# Reshaping a minibinder for a bacterial acyltransferase

The target was a phospholipid/glycerol acyltransferase domain-containing protein from Gammaproteobacteria.

Target sequence: MTPVHLRANRSAFAMWFGRSVLRVFGWHIEGEIPNHERILIIGAPHTSNWDFVYAMAAILAINIKLRWLGKHTIFMPGVRWFMEWLGGIPVNRGQPESIVDNVARLVAKDKGLVIGLAPEGTRKKVKTWKTGFLRIAEAIDCKIFLIGLDFPGKRIVLDQMFEPTGDHDADIAALQAFYGRYEGKYPDQF

Starting binder: GRIVIVFPVLLILVFLYYFAPGGVRKKIKKLMKKFMKYFDKLDKEEYEEDDDSSPFYNFLDDDL

Predicted complex (target, then binder):
Amino acid sequence: MTPVHLRANRSAFAMWFGRSVLRVFGWHIEGEIPNHERILIIGAPHTSNWDFVYAMAAILAINIKLRWLGKHTIFMPGVRWFMEWLGGIPVNRGQPESIVDNVARLVAKDKGLVIGLAPEGTRKKVKTWKTGFLRIAEAIDCKIFLIGLDFPGKRIVLDQMFEPTGDHDADIAALQAFYGRYEGKYPDQF
Amino acid sequence: GRIVIVFPVLLILVFLYYFAPGGVRKKIKKLMKKFMKYFDKLDKEEYEEDDDSSPFYNFLDDDL
């Protein structure tokens, strides 16, 4: 069960639907959301847009009060309301300095709000993850919780907490090494 | 990309599969499988595009 202070206000039907989407595709959730005051969630590996399908279904299934950072281009008329209902926050690359402030403002309004992001932000292989999520976690004074997506096992794994050391390069290296335990849909892209 | 449109349609088909009368459920399952294949095809094809096919925001060092 998602801790009470981290729960969204979505209906029992929405939770059932999230579970049903996962069931149709043969996916399941392992582990539990930790009972910490404030967390930032990251998910990896991200090599497929199927990751988005399963992530959205999981958000509904566990009824977590999670806002995720999305490219502003996906918030098109006709789908914008739905993406925002799923927790999407449109972020425009042309306004990079407002991301940390925007997230901090949202968290200040709602202490139980969980921020979620994919540190890769792209399905293509990157040599080294960027440090943006670490800076966000520092700015909002929250702990980081690691979620793994494992395609061979069809699992969304609510795995463990991560304590940043303050050395961003070392932290990124440690996180990328940790995620070697999980395999995305296109492993050569991780 | 087109993933943004196909995603809600796929979810609607899952919904309809669970709530449709038995007479149409077989057709909905067939359509749902067709859309799953299309989604998978788009997912593979969009790797060749130099664009932001992922719905998630991509951080750059100079963004922060």
């Amino acid at each position: 069960m998602t801790p009470v202070h981290l729960r969204a206000n979505r209906s029992a039907f929405a939770m059932w639907f999230g579970r049903s989407v996962l069931r149709v595709f043969g996916w399941h959730i392992e582990g539990e959301i930790p009972n910490h005051e404030r967390i930032l969630i990251i998910g990896a590996p991200h090599t497929s847009n199927w990751d988005f399908v399963y992530a959205m279904a999981a958000i509904l299934a566990i009824n977590i009060k999670l806002r995720w950072l999305g490219k502003h281009t996906i918030f098109m008329p006709g789908v914008r309301w739905f993406m925002e209902w799923l927790g999407g926050i449109p972020v425009n690359r042309g306004q990079p300095e407002s991301i940390v402030d925007n997230v901090a403002r949202l968290v200040a309004k709602d202490k139980g709000l969980v921020i979620g992001l994919a540190p890769e932000g792209t399905r293509k292989k990157v040599k080294t993850w960027k440090t943006g999520f670490l800076r966000i976690a520092e700015a909002i004074d929250c702990k980081i919780f690691l979620i793994g997506l494992d395609f061979p096992g069809k699992r969304i794994v609510l795995d463990q907490m991560f304590e940043p050391t303050g050395d961003h390069d070392a932290d990124i290296a440690a996180l990328q090494a940790f995620y070697g335990r999980y395999e995305g849909k296109y492993p050569d892209q991780f | 990309g087109r993933i943004v449109i196909v995603f809600p349609v796929l979810l609607i088909l899952v919904f309809l599969y669970y709530f449709a009368p038995g007479g149409v459920r077989k057709k909905i399952k067939k359509l749902m499988k067709k859309f799953m294949k299309y989604f998978d095809k788009l997912d593979k094809e969009e790797y060749e595009e130099d664009d932001d096919s992922s719905p998630f925001y991509n951080f750059l060092d100079d963004d922060l």

Every structure here was modelled, and every binding effect was predicted rather than measured.

## The end of helix 2 and the tail

Round 1 made three changes to the binder: D43T, E46H and L60Q. Asp43 had hydrogen-bonded to the target's Ser48, Asn49 and Tyr186 and formed a salt bridge with its Arg123. Glu46 had only grazed the target, while Leu60 lay against target Arg93. The trio was predicted to be highly detrimental to binding, and no reliable pose emerged. Losing the aspartate's network was the likeliest cause, though it was not isolated.

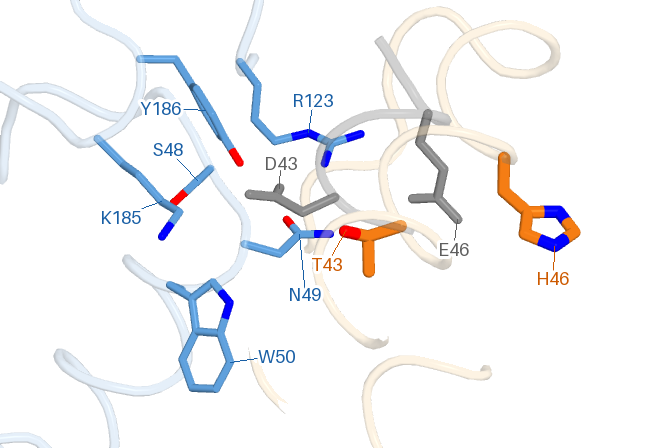
D43T and E46H near target Ser48, Asn49 and Arg123, with old side chains gray, new ones orange and target residues blue. Dashes in these pictures mark polar contacts in a single prediction; the text counts only contacts that most of the models share.

Round 2 combined V4P, E45K and Y47K. Val4 had touched target Ile74, Glu45 had no steady partner, and Tyr47 had rested on target Arg123, Tyr186 and Gln189. Predicted affinity rose, making this the baseline. Pro4 also reached target Met76, while Lys47 kept the tyrosine's partners and added a hydrogen bond to the backbone of target Thr47. These gains may have outweighed placing lysine near the positively charged Arg123.

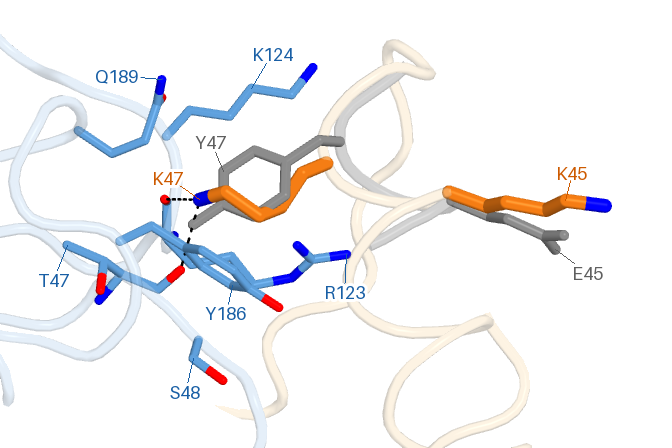
Y47K and E45K with target Thr47, Arg123, Tyr186 and Gln189.

Round 3 tried D63Y, replacing an aspartate that formed a salt bridge with target Arg93. The variant was predicted to bind more loosely. Tyr63 settled against target Val100, and binder Asn58 lost its backbone hydrogen bond to Arg93. The new packing apparently did not repay the polar losses.

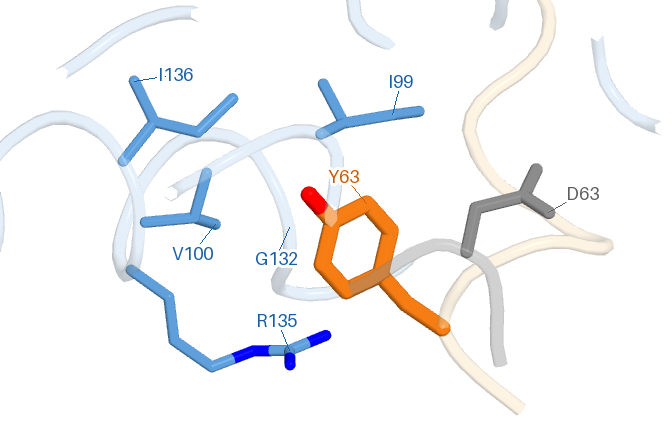
D63Y near target Val100 and Arg135, with the old binder laid onto the new pose.

Round 4 made L60N at the leucine lying against target Arg93. This left predicted binding about as it was and was not kept. Asn60 leaned on target Lys130 instead, perhaps an even trade.

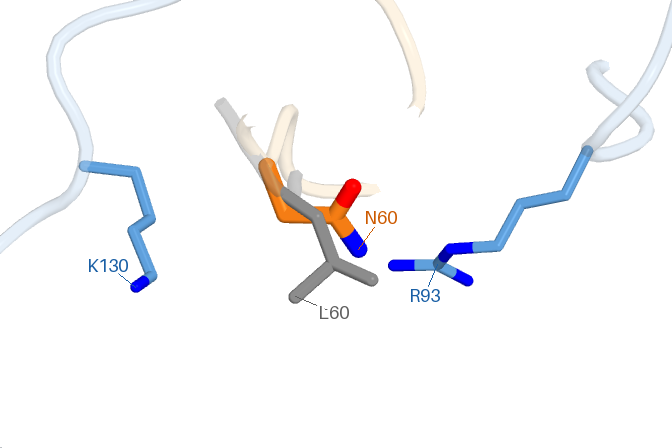
L60N with target Arg93 and Lys130.

## The aromatic contacts of the helices and tail

Round 5 brought L11R, F56H and L64F. Leu11 had nestled among target Phe17, Val21 and Phe82, Phe56 against a patch including target Phe52, Met56 and Trp68, and Leu64 beside target Val100 and Arg135. The set was computed to be very harmful to binding, with no trustworthy pose. Putting charged or polar groups into greasy sites was the probable cause.

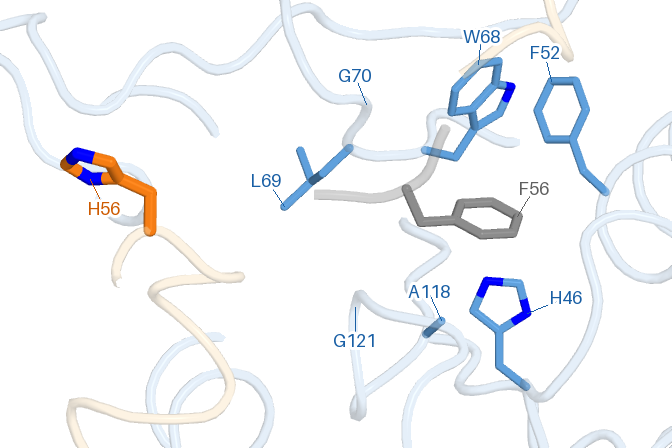
F56H near target His46, Phe52 and Trp68, with the variant laid onto the earlier design's pose.

Round 6 paired F15Y with Y57I. Phe15 had touched target Phe13 and Phe17, and Tyr57 had spanned target Leu69, Gly70, Val91, Arg93 and Ile99. Predicted affinity fell sharply. Tyr15 kept its partners, but Ile57 missed Gly70 and Ile99, and hydrogen bonds to target Tyr186 and Arg93 disappeared elsewhere. The contacts did not clearly explain so large a drop.

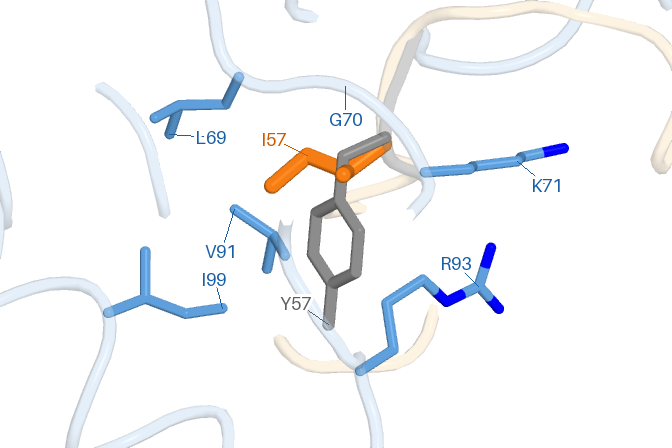
Y57I with target Leu69, Gly70, Val91 and Ile99.

Round 7 tested F7D, K47Y and D50G. Phe7 had sat among target Phe52, Val53, Met56, Phe82 and Leu86. Lys47 had bonded to the target backbone at Thr47 and Arg123, and Asp50 had brushed target Lys124. This binder was expected to hold the target more loosely. Asp7 retained only Phe52 and Tyr47 only target Tyr186, suggesting that both a misplaced charge and the reversion could have cost something.

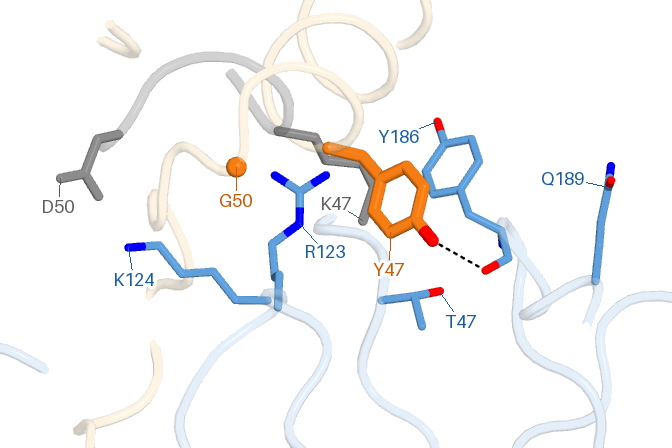
K47Y and D50G with target Arg123, Lys124 and Tyr186.

Round 8 introduced F39W and D43Y. Phe39 had pressed against target Asn49, Trp50 and Val53, beside Asp43's bonds to target Ser48 and Arg123. The pair greatly weakened modelled binding and gave no dependable pose. Larger rings may have crowded the site, and the aspartate's salt bridge was again removed.

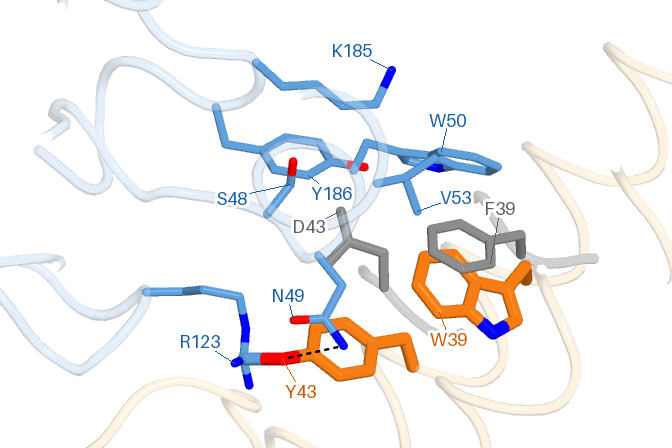
D43Y and F39W with target Ser48, Trp50 and Arg123.

Round 9 combined F7D with F59W and L60Y. Phe7 had occupied its hydrophobic patch, Phe59 had contacted target Leu69, Ile99, Leu117 and Ile136, and Leu60 had met target Arg93. The combination was predicted to be severely detrimental, and the binder could not be placed with confidence. Extra bulk in the tail may have compounded the charge at position 7.

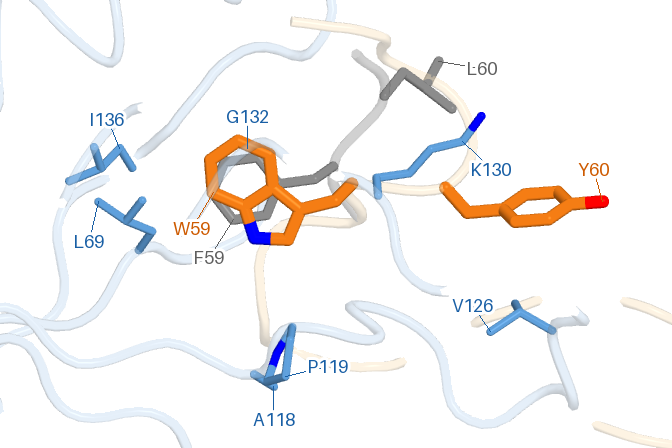
F59W and L60Y with target Leu69, Lys130 and Ile136.

Round 10 took L64F alone, at the leucine touching target Val100, Gly132 and Arg135. Predicted affinity hardly moved, and the baseline stood. Phe64 added target Ile99 and Ile136, but contacts with target Ala118 and Arg93 slipped elsewhere. This pointed to L11R, F56H or both as the trouble in round 5.

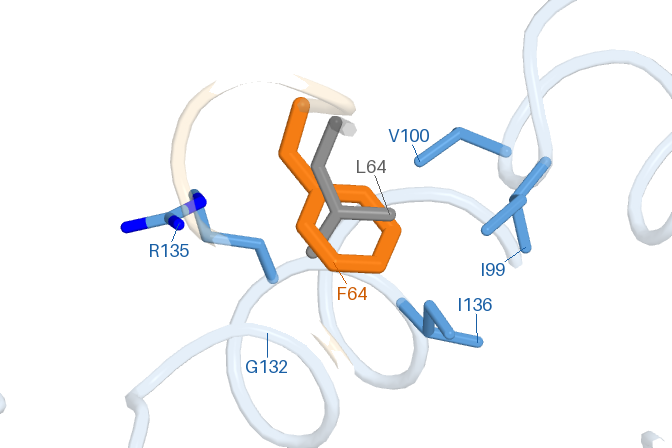
L64F with target Ile99, Val100, Arg135 and Ile136.

Round 11 made F7H and L11A, at residues that together covered the target's hydrophobic surface around Phe17, Phe52 and Phe82. The modelled result was looser binding. His7 touched only target Phe52 and Met83, Ala11 fell short of target Val21, and binder Asp43 lost its hydrogen bonds to target Ser48 and Tyr186. Smaller, less greasy side chains probably filled the surface poorly.

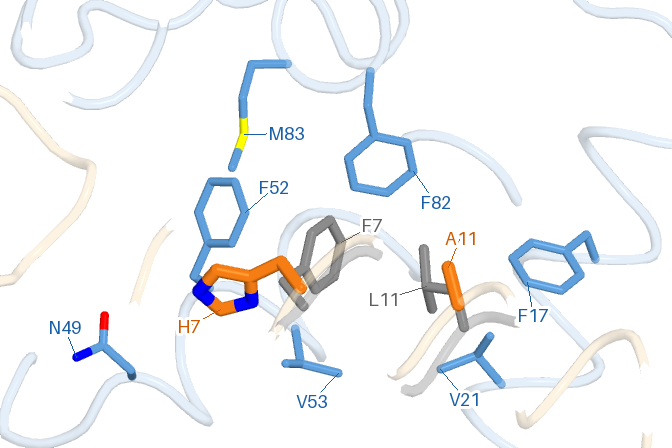
F7H and L11A with target Phe17, Val21, Phe52 and Phe82.

## The loop after helix 2

Round 12 tried D51P, where the aspartate had only skimmed target Lys124. The change strengthened predicted binding and joined the baseline. Pro51 rested on Lys124, and its backbone hydrogen-bonded to target Thr122 and Arg123. Binder Asp52 traded a salt bridge with target Lys71 for a hydrogen bond to Thr122. Proline's restricted backbone plausibly held the loop in a matching shape.

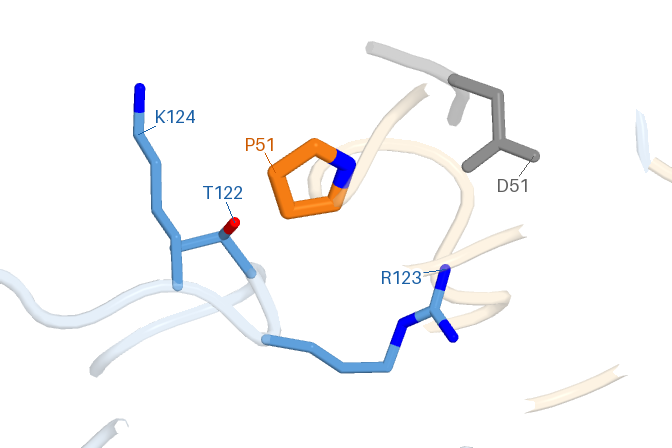
D51P with target Thr122, Arg123 and Lys124, the old binder laid onto the new pose.

Round 13 paired Y57V with L60D. Both old residues had touched target Arg93, with the tyrosine extending to target Ile99. The pair was predicted to be roughly neutral and was set aside. Val57 lost those partners but kept its backbone bond to target Leu69 and, unlike Ile57, its contact with target Gly70. New hydrogen bonds from binder Asp60 and Phe59 to target Thr131 and Gly132, respectively, may have compensated.

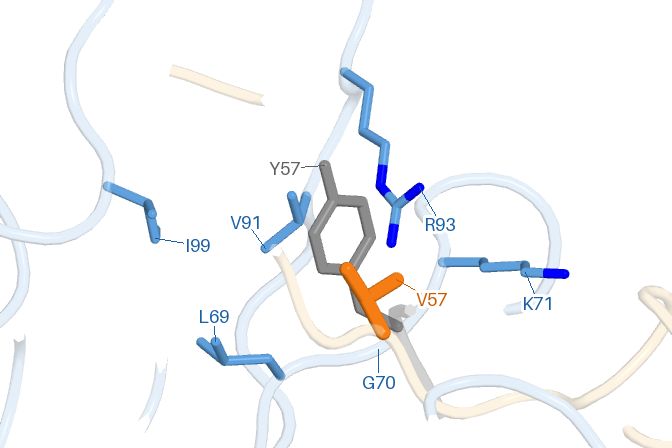
Y57V with target Leu69, Gly70, Lys71 and Val91.

## Along helix 1 and the loop

Round 14 brought I3A, L10D and N58T. Ile3 had touched target Asn49, Leu10 had lain against target Phe25, Trp50 and Val53, and Asn58 had met target Gly121. A great deal of predicted affinity was lost. Ala3 and Thr58 kept their partners, whereas Asp10 scarcely reached Val53, making a charge on this nonpolar face the main suspect.

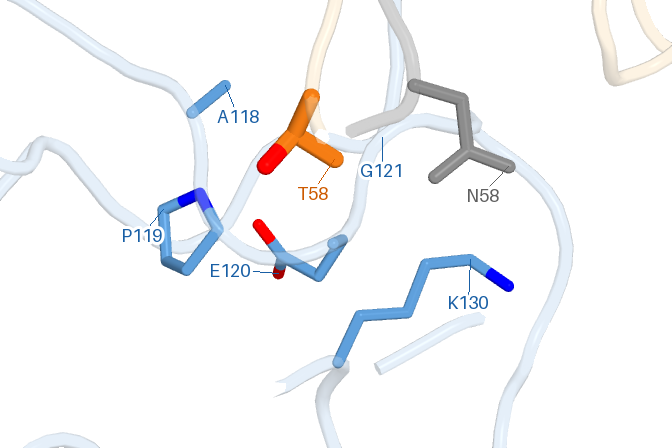
N58T with target Ala118, Glu120 and Gly121.

Round 15 made G1S at a glycine with no lasting target contact. The variant was predicted to bind much like the baseline and was not adopted. Ser1 merely brushed target Asn49, probably too lightly to matter.

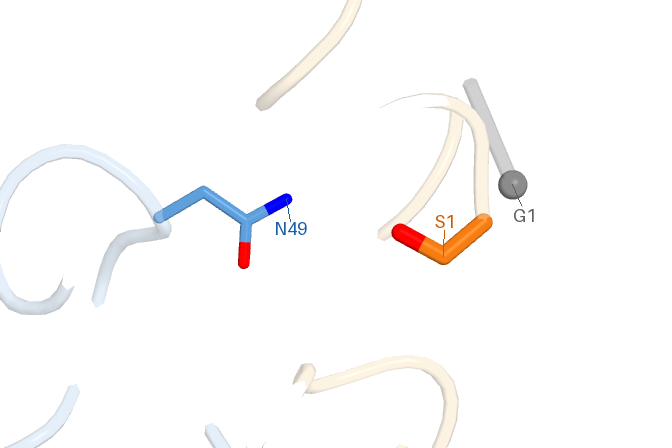
G1S with target Asn49.

Round 16 tested V14I and S54Q. Val14 had contacted target Phe17 and Val21, and Ser54 had hydrogen-bonded to target His46. The changes left computed binding essentially unchanged and were dropped. Ile14 shifted from Phe17 to target Phe25, while Gln54 kept the His46 bond and reached the backbone of target Gly121. Each seemed to preserve its site's chemistry.

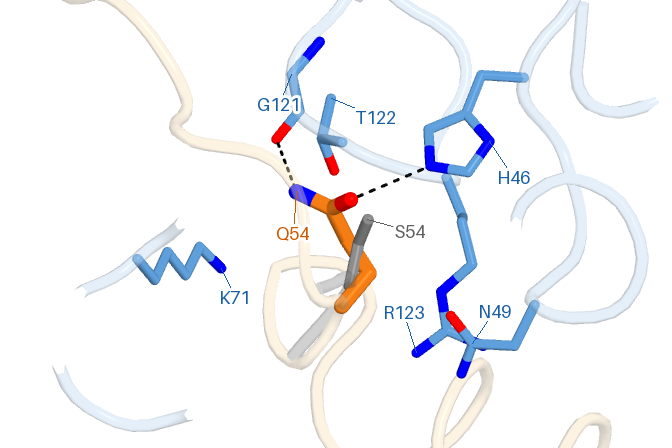
S54Q with target His46, Lys71 and Gly121.

Round 17 combined V14K, S53G and L64V. Val14 had faced target Phe17 and Val21, Ser53 had hydrogen-bonded to target Arg123, and Leu64 had touched target Arg135. The set was predicted to be strongly detrimental, with no credible pose. Lysine on a hydrophobic surface was a likely cause, though glycine could also have loosened the loop.

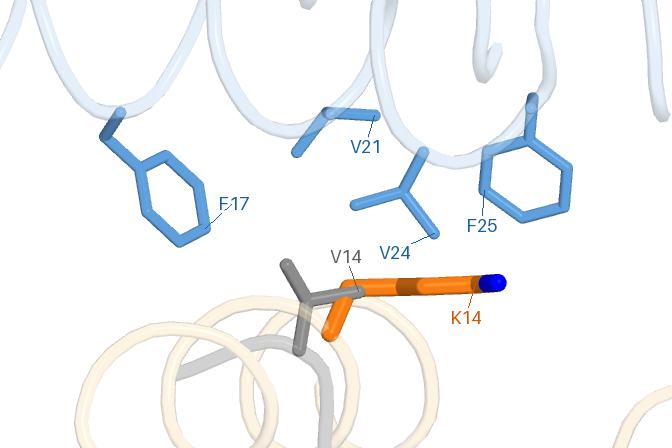
V14K with target Phe17, Val21, Val24 and Phe25.

Round 18 paired Y18L with K44Q. Tyr18 had lain on target Trp16, Ser20 and Val24, and Lys44 against target Tyr186. Predicted affinity increased, and both changes were kept. Leu18 exchanged Val24 for target Phe17, while Gln44 added a hydrogen bond to Tyr186. Either the rearranged packing or the new bond could have supplied the gain.

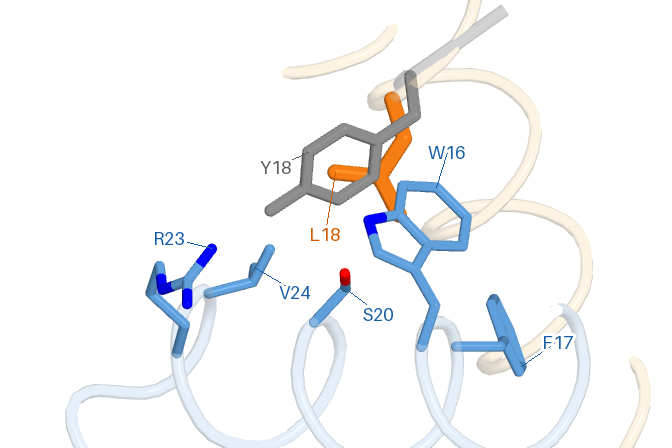
Y18L with target Trp16, Phe17, Ser20 and Val24.

## The whole interface

The best design carried V4P, Y18L, K44Q, E45K, Y47K and D51P. It was predicted to bind far better than the start, with a confidently modelled interface.

Final binder: GRIPIVFPVLLILVFLYLFAPGGVRKKIKKLMKKFMKYFDKLDQKEKEEDPDSSPFYNFLDDDL

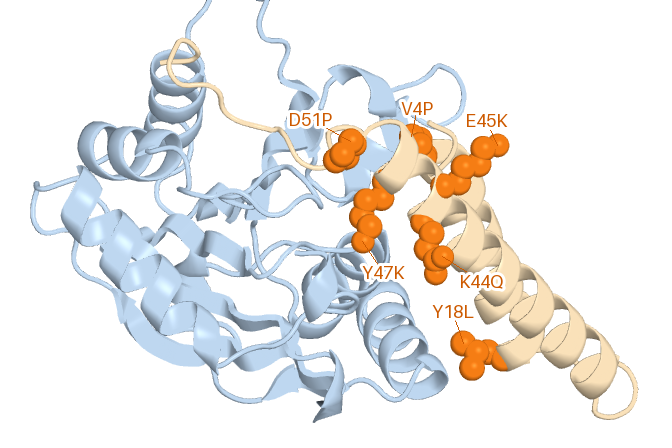
The final complex, with the target pale blue, the binder pale orange and side chains that differ from the start as orange spheres.

The predictions favored a hydrophobic face on the binder's helix 1: phenylalanine at 7, leucine at 10 and 11, and valine or isoleucine at 14. Pro4 and Leu18 suited its ends, although each arrived with other changes. On helix 2, they favored Asp43 facing target Ser48 and Arg123, with the long polar side chains of Gln44 and Lys47 near target Tyr186.

In the binder's loop and tail, they favored Pro51, the only gain traced to a single change, along with a hydrogen-bonding residue at 54 and phenylalanines at 56 and 59. Tyr57 was the safer choice at a position with mixed results, while positions 1, 60 and 64 tolerated some variation.

Above all, the predictions argued against putting charge on the hydrophobic face of helix 1, replacing Asp43, or swapping Asp63 for tyrosine.